The nanobody described here covered a largely helical surface of a Fido domain-containing protein from Halobacteriales. This surface combined aromatic, aliphatic and small polar residues with several acidic side chains, some on the helices and some on adjoining loops. All structures and outcomes reported below were predicted computationally, and none was measured in an experiment.

Target sequence: MSEGLPTPAEIVDAHSQIEEAYDLKYTGVRIATPKLTLREDVVDPAAEHEGVFRRAAALLFGIQSAHVFEDGNKRTAWTVTRSYLKREGIDLDPPQDDETIERIVRRAGLFETDELAEWLETGEIDESKLPEH

Starting nanobody sequence: DVQLVESGGGLVQPGGSLRLSCAASGRTSSIFAMGWFRQAPGKEREFIGAIIWKSGQPYYALSEYGRFTISRDNSKNTLYLQMNSLRPEDTAVYYCAARTKRGGVAGRGFEYWGQGTLVTVSS

Structure prediction before any mutation:
């Protein structure tokens, strides 16, 4: 069931807030149909997973890989993923330091969905897949 | 379902360049990502990089080569590997691969494979 997952409009709104908060160098969308693309390539695929952590992992990777925004895709993915888990009653608190978390998020495409889900749930992830420590 | 045919391999001198192509046919609308792998004699198959087909977002192996670039042409259903500054160590059979399942693209989950194209870097 997709109740609790963000809508495409909520993802776009989160990105707009990130544009303002971080004074991004490039703004706006990269493609003509951002909400349709977010629906088809991010939200609907995430809903096909069972369990909040697999859905969260699908959001984390999907928002980045769909690349609908000119800038801020990684921060939007992280913010939306955290908001989704918070809505589901989970305060995401990974054990890694902020620099390592940022590297995992930036490199999410190097991990399978189940690997990211395990990280979001337990904090465990194969850090050897991250370059430079 | 999905058929992949590599081309562009051959003999090249050290320092040279080659562009490999991989034409996809069949049920190409099901493709989520396509990528390049290579296998040198006596070595395990090595992931080079992949591209998310719809968005064009690339992911490369964790090494900082800089010499290899992956791209695609949507209109021709064709994946490319541009290889520059080639070295004898780049000698290998290069494989194109495709995956239909969403998820991470670094090496696993590729379901369809081409037959490979041989690249030999030698003086």

Residues were numbered sequentially along each chain, without an antibody numbering scheme. At the outset, the binder's CDR1 met target Phe61, while CDR2 reached from target Glu40 and Asp41 to Phe61, Ser65, Ala66, His67 and Gly109. CDR3 engaged target Asp41, Pro45, Gly109, Leu110 and Glu112, and the binder's framework residue Leu62 rested on target Pro131. Each mutant was made from, and compared with, the working design, meaning the best sequence up to that point.

## Mutant 1: p.Phe32Ile

In CDR1, p.Phe32Ile replaced an aromatic ring that lay against target Phe61. The variant's predicted binding fell far short of the working design's. No reliable pose emerged, suggesting that a branched aliphatic side chain could not stand in for the ring.

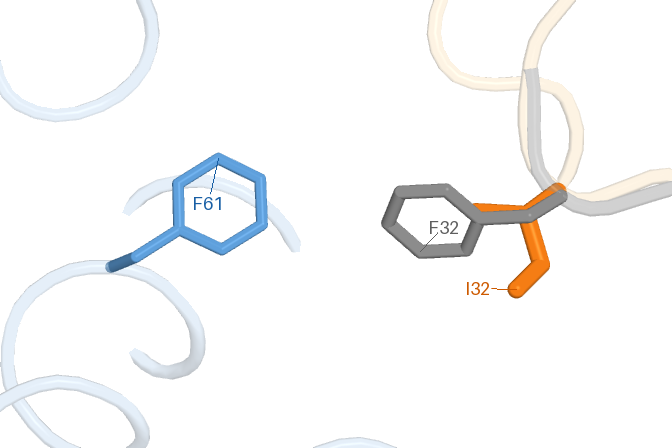
The p.Phe32Ile substitution is overlaid on the earlier pose, with the old side chain gray, the new one orange and target Phe61 blue. Here and below, any dashes link polar atoms that lie close in one sampled model; the text follows the consensus of the predictions, so the two can differ.

## Mutant 2: p.Ile52Gln

The CDR2 substitution p.Ile52Gln put an amide where isoleucine had contacted target Ser65. With this change, the target was predicted to find the binder a much looser partner. The complex could not be modelled with confidence, perhaps because burying an amide is costly without hydrogen-bond partners.

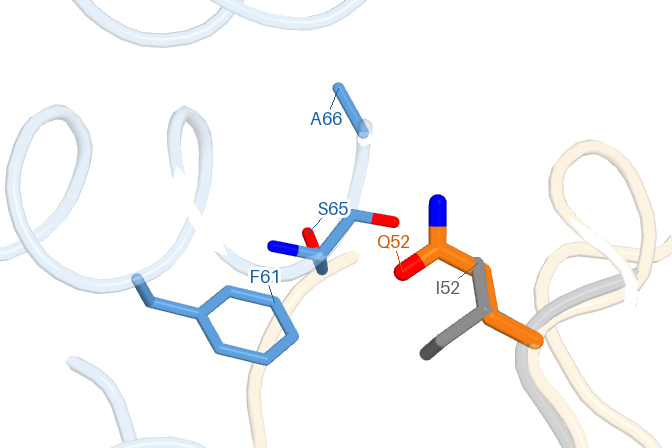
The p.Ile52Gln substitution is overlaid on the earlier pose beside target Phe61, Ser65 and Ala66.

## Mutant 3: p.Tyr59Leu

Binder Tyr59, in CDR2, spanned target Phe61 and Gly109. After p.Tyr59Leu, the computed affinity was lower. Leucine touched target Gly109 and Leu110 but not Phe61, and binder Lys54 lost its salt bridge to target Glu40. The shorter side chain apparently could not bridge the same surface.

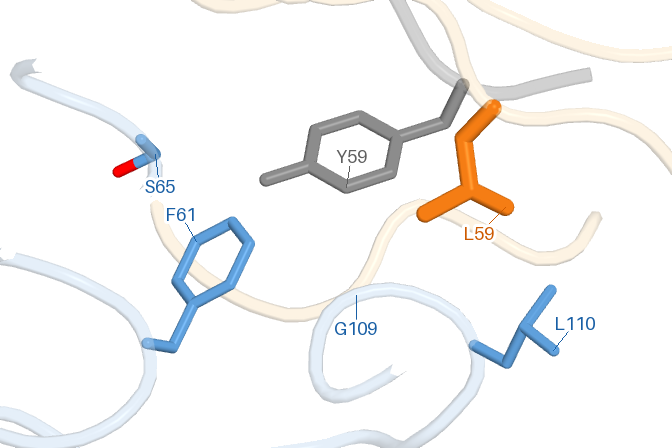
The p.Tyr59Leu substitution is shown with target Phe61, Ser65, Gly109 and Leu110.

## Mutant 4: p.Gly103Asn

In CDR3, p.Gly103Asn added a side chain where glycine had only grazed target Phe61, Glu112 and Thr113. In modelled binding, the variant greatly underperformed the working design. Its placement became uncertain, possibly because the loop needed glycine's small size or unusual backbone freedom.

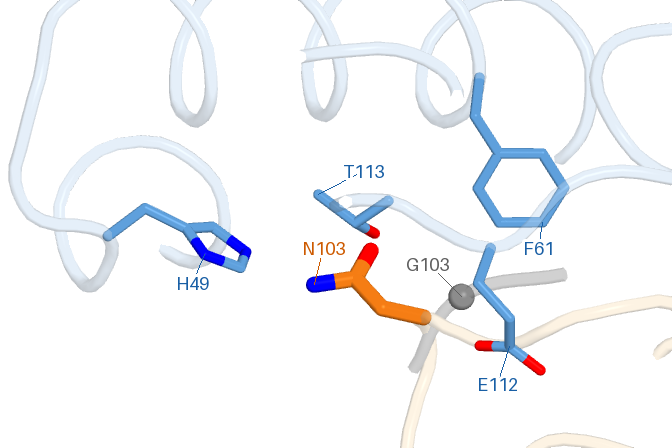
The p.Gly103Asn substitution is overlaid on the earlier pose near target His49, Phe61, Glu112 and Thr113.

## Mutant 5: p.Tyr59Asn

The substitution p.Tyr59Asn exchanged the CDR2 ring lying on target Phe61 and Gly109 for a short amide. The resulting binder was predicted to be a far looser partner. It had no dependable pose, consistent with the loss of a broad packing surface.

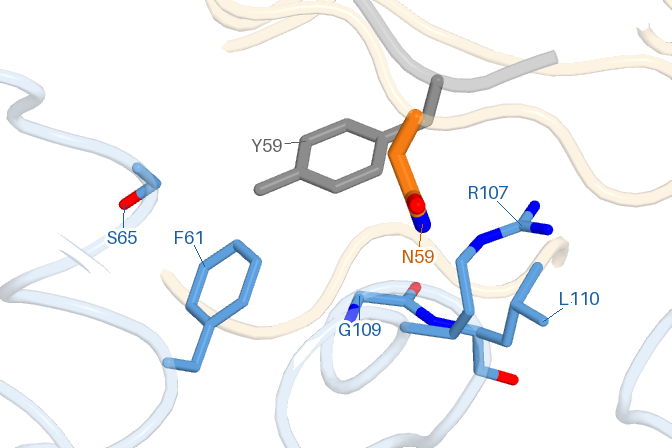
The p.Tyr59Asn substitution is shown with target Phe61, Ser65, Arg107, Gly109 and Leu110.

## Mutant 6: p.Tyr59Glu

With p.Tyr59Glu, a carboxylate replaced the same ring beside target Phe61 and Gly109. The expected affinity was much lower, and no convincing complex formed in the model. Besides removing the ring, glutamate probably brought charge to a patch ill suited to solvating it.

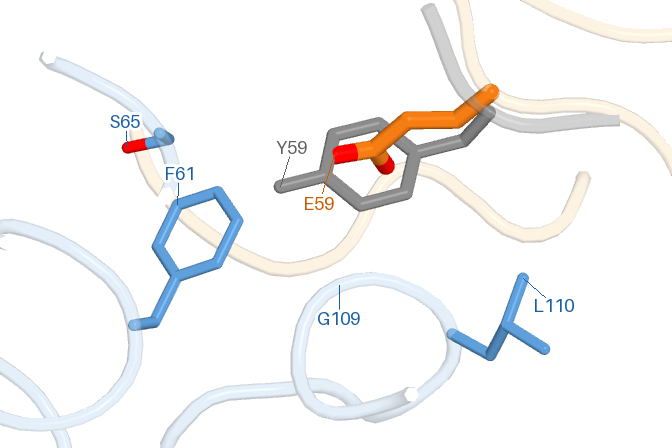
The p.Tyr59Glu substitution is overlaid on the earlier pose near target Phe61, Ser65, Gly109 and Leu110.

## Mutant 7: p.Val105Ser

The substitution p.Val105Ser altered a CDR3 residue whose backbone was hydrogen-bonded to that of target Gly109. Predicted binding lagged far behind the working design's, and the pose was unresolved. Serine offers the same backbone groups, so the contact alone did not explain this; valine's branching may have helped hold them in position.

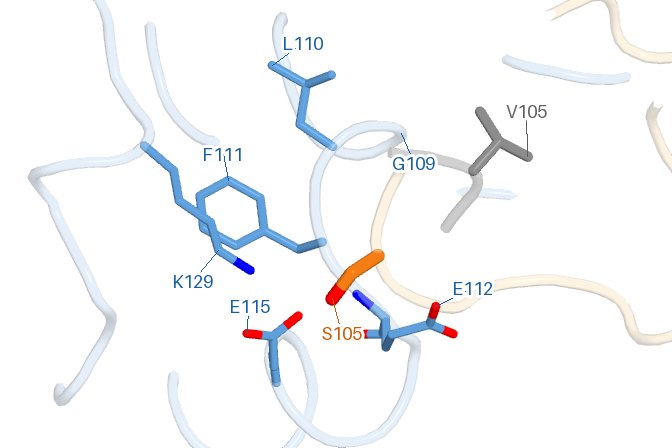
The p.Val105Ser substitution is overlaid on the earlier pose near target Gly109 to Glu112, Glu115 and Lys129.

## Mutant 8: p.Phe32Met

In p.Phe32Met, a flexible thioether replaced the CDR1 ring facing target Phe61. The target was expected to find this binder a much looser partner. As with isoleucine, no trustworthy pose resulted, implying that hydrophobicity without a flat aromatic face was insufficient.

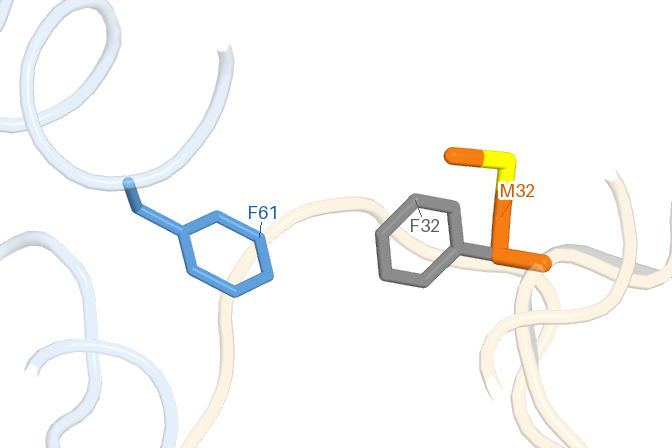
The p.Phe32Met substitution is overlaid on the earlier pose beside target Phe61.

## Mutant 9: p.Gln57Val

Binder Gln57, in CDR2, leaned on target Ser65 and hydrogen-bonded to target His67. After p.Gln57Val, the predicted affinity was higher, and this mutant became the working design. Valine nestled against both residues, although the hydrogen bond was gone, as was the salt bridge from binder Lys54 to target Glu40. A compact side chain, cheaper to desolvate and immobilize, may have outweighed those losses.

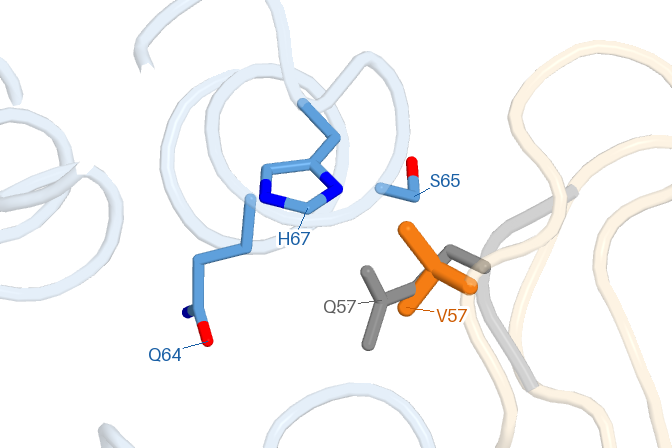
The p.Gln57Val substitution is shown with target Gln64, Ser65 and His67.

## Mutant 10: p.Glu111Asp

On the Val57 background, p.Glu111Asp shortened a CDR3 residue that had no persistent contact with the target. The variant's computed binding greatly underperformed the working design's. Aspartate made no lasting contact either, but the pose shifted and binder Val57 parted from target Ser65. The effect was presumably indirect, perhaps acting through CDR3 conformation.

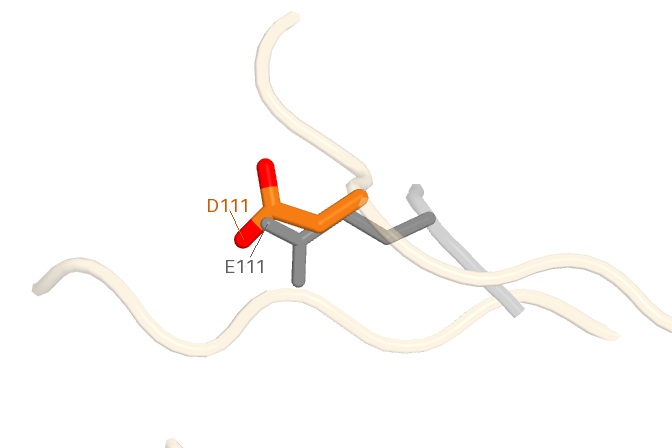
The p.Glu111Asp substitution is shown with no target residue near enough to draw.

## Mutant 11: p.Ile52Phe

The substitution p.Ile52Phe enlarged a CDR2 side chain that now touched both target Phe61 and Ser65. This was predicted to make the binder a far looser partner, and it could not be placed reliably. Together with the glutamine result, this suggested a need for both nonpolar character and modest size.

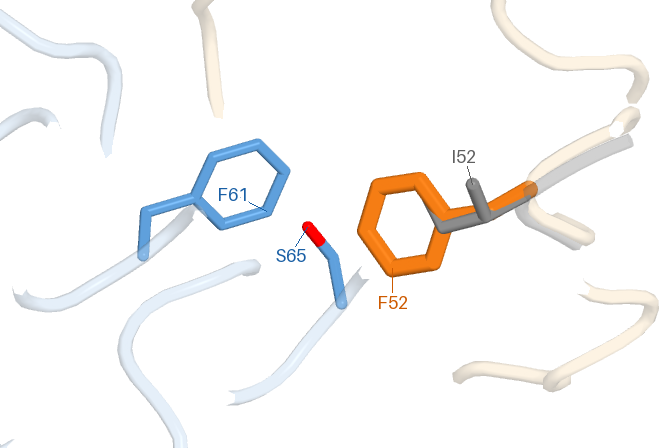
The p.Ile52Phe substitution is overlaid on the earlier pose beside target Phe61 and Ser65.

## Mutant 12: p.Tyr59Arg

With p.Tyr59Arg, a long cationic side chain replaced the CDR2 ring on target Phe61 and Gly109. The modelled affinity was much lower, and the binding geometry was uncertain. Positive charge seemed no better a substitute for aromatic packing than negative charge had been.

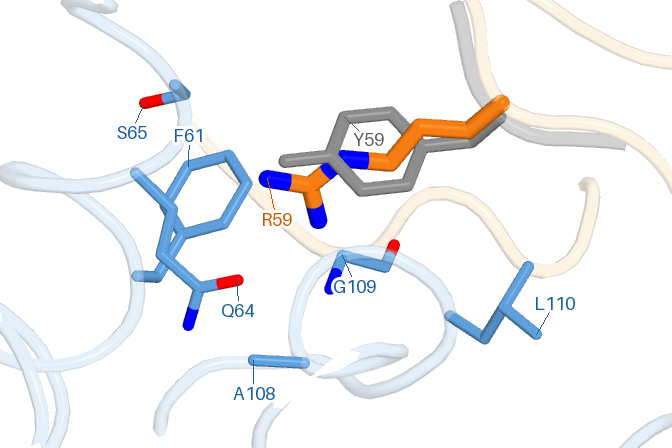
The p.Tyr59Arg substitution is overlaid on the earlier pose near target Phe61, Gln64, Ser65 and Ala108 to Leu110.

## Mutant 13: p.Tyr59Leu with Val57

The substitution p.Tyr59Leu again removed the ring contacting target Phe61 and Gly109, this time alongside binder Val57. Predicted binding fell far below the working design's. Leucine reached only target Gly109, and Val57 lost contact with target Ser65, which may explain why the penalty was larger than before.

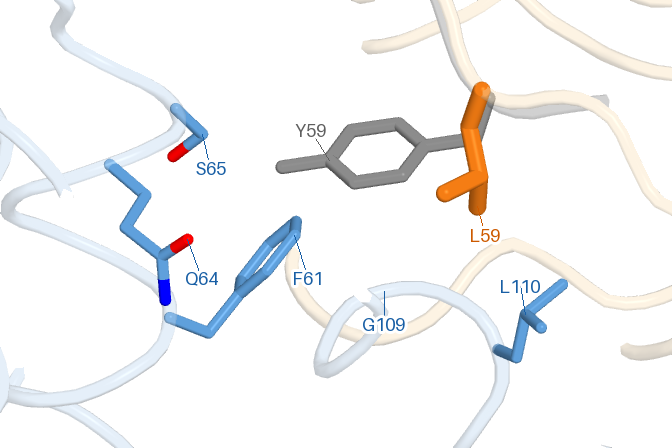
The p.Tyr59Leu substitution is shown with target Phe61, Gln64, Ser65, Gly109 and Leu110.

## Mutant 14: p.Arg108Gly

In CDR3, p.Arg108Gly removed a side chain that formed a salt bridge with target Glu115 while lying near the like-charged target Lys129. The target was predicted to find this binder a much looser partner. No well-defined pose remained, so losing the salt bridge and loosening the backbone probably outweighed any relief from repulsion.

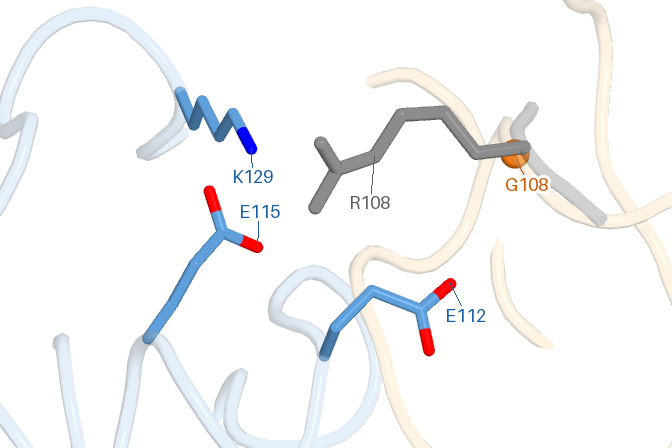
The p.Arg108Gly substitution is overlaid on the earlier pose near target Glu112, Glu115 and Lys129.

## Mutant 15: p.Gly103Trp

Binder Gly103, in CDR3, lightly brushed target Phe61, Glu112 and Thr113. After p.Gly103Trp, the computed affinity was far lower, and the model gave no credible arrangement. Since asparagine had fared similarly, limited space or backbone geometry seemed a likelier cause than side-chain polarity.

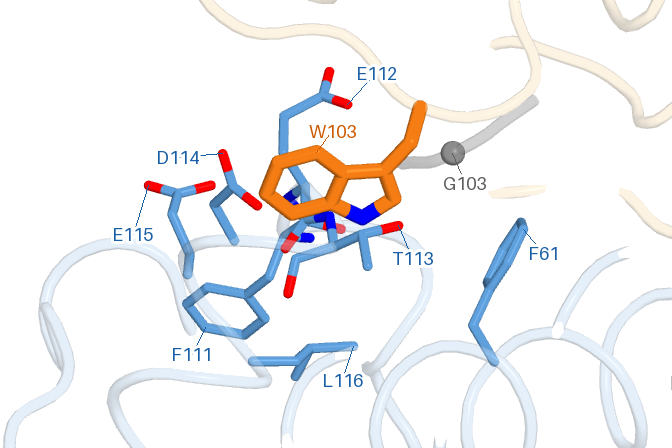
The p.Gly103Trp substitution is overlaid on the earlier pose near target Phe61 and Phe111 to Leu116.

## Mutant 16: p.Tyr59Asn with Val57

On the Val57 background, p.Tyr59Asn replaced the CDR2 ring spanning target Phe61 and Gly109. The variant underperformed the working design in predicted binding. This time a pose was retained, with asparagine touching only target Gly109. As with leucine, losing target Phe61 was a plausible cause.

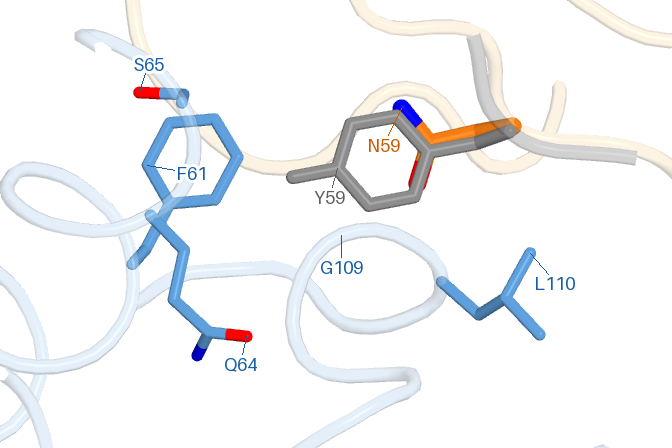
The p.Tyr59Asn substitution is shown with target Phe61, Gln64, Ser65, Gly109 and Leu110.

## Mutant 17: p.Ala106Met

The substitution p.Ala106Met lengthened a CDR3 side chain that sat against target Leu110. The binder was expected to become a far looser partner. Its position on the target could not be established, possibly because a space suited to a methyl group could not hold methionine.

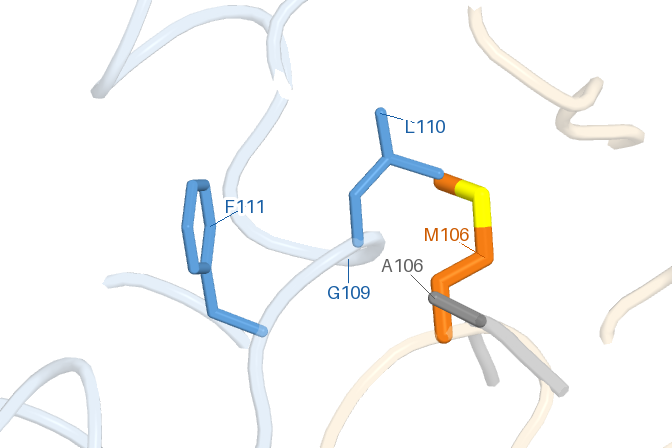
The p.Ala106Met substitution is overlaid on the earlier pose near target Gly109, Leu110 and Phe111.

## Mutant 18: p.Pro58Thr

Binder Pro58, in CDR2, made no sustained contact with the target. After p.Pro58Thr, the predicted affinity was higher, and the substitution was kept. Threonine also lacked a lasting contact, but binder Tyr59 gained a hydrogen bond to target Gln64, while binder Ile52 lost contact with target Ser65. Releasing proline's backbone constraint may have let the neighbouring tyrosine settle more favorably.

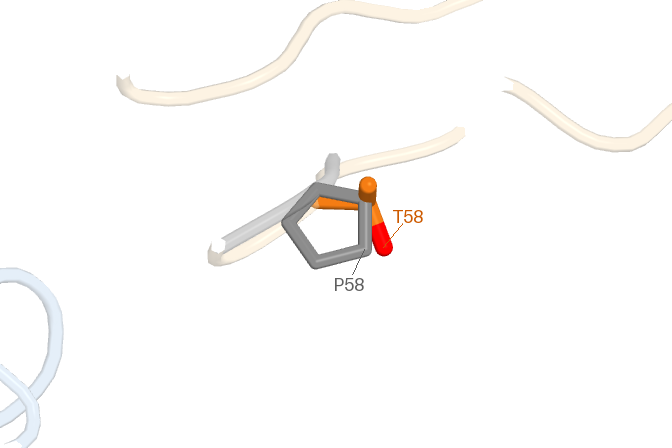
The p.Pro58Thr substitution is shown with no target residue near enough to draw.

## The resulting design and the target's preferences

The best design overall carried p.Gln57Val/p.Pro58Thr. Its predicted binding was far better than that of the starting nanobody, and its interface was modelled with confidence.

Final nanobody sequence: DVQLVESGGGLVQPGGSLRLSCAASGRTSSIFAMGWFRQAPGKEREFIGAIIWKSGVTYYALSEYGRFTISRDNSKNTLYLQMNSLRPEDTAVYYCAARTKRGGVAGRGFEYWGQGTLVTVSS

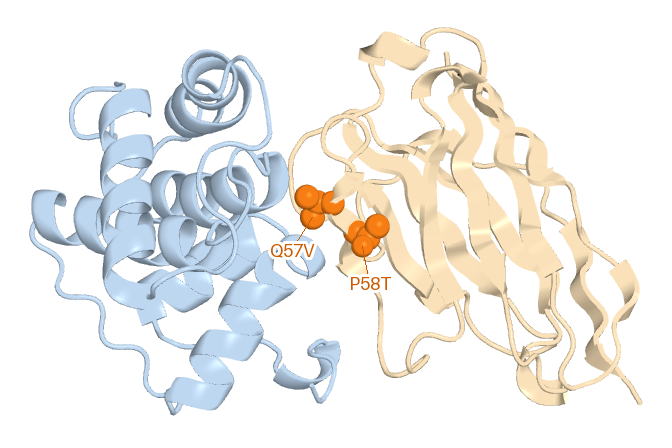
The whole final complex is shown with the target pale blue, the binder pale orange and the side chains of p.Gln57Val/p.Pro58Thr as orange spheres.

The predictions favored a nonpolar cluster around target Phe61, comprising an aromatic ring at binder position 32, a medium-sized aliphatic residue at 52 and tyrosine at 59, which also reached target Gly109 and Gln64. Nearby, they preferred valine to glutamine at binder position 57, against target Ser65 and His67, and threonine to proline at 58. In CDR3 they favored glycine at 103, valine at 105 with its backbone paired to target Gly109, and a small residue at 106 against target Leu110.

Basic binder residues met the target's acidic ones: Lys54 and Arg102 paired with target Asp41, Arg99 with target Glu112, and Arg108 with target Glu115, although only Arg108 was tested. The predictions disfavored nonaromatic replacements at binder positions 32 and 59, a polar or bulkier residue at 52, added bulk at 103 or 106, serine at 105 and removal of the Arg108 side chain. They also disfavored shortening binder Glu111, so even a residue without a steady target contact could not be assumed free to change.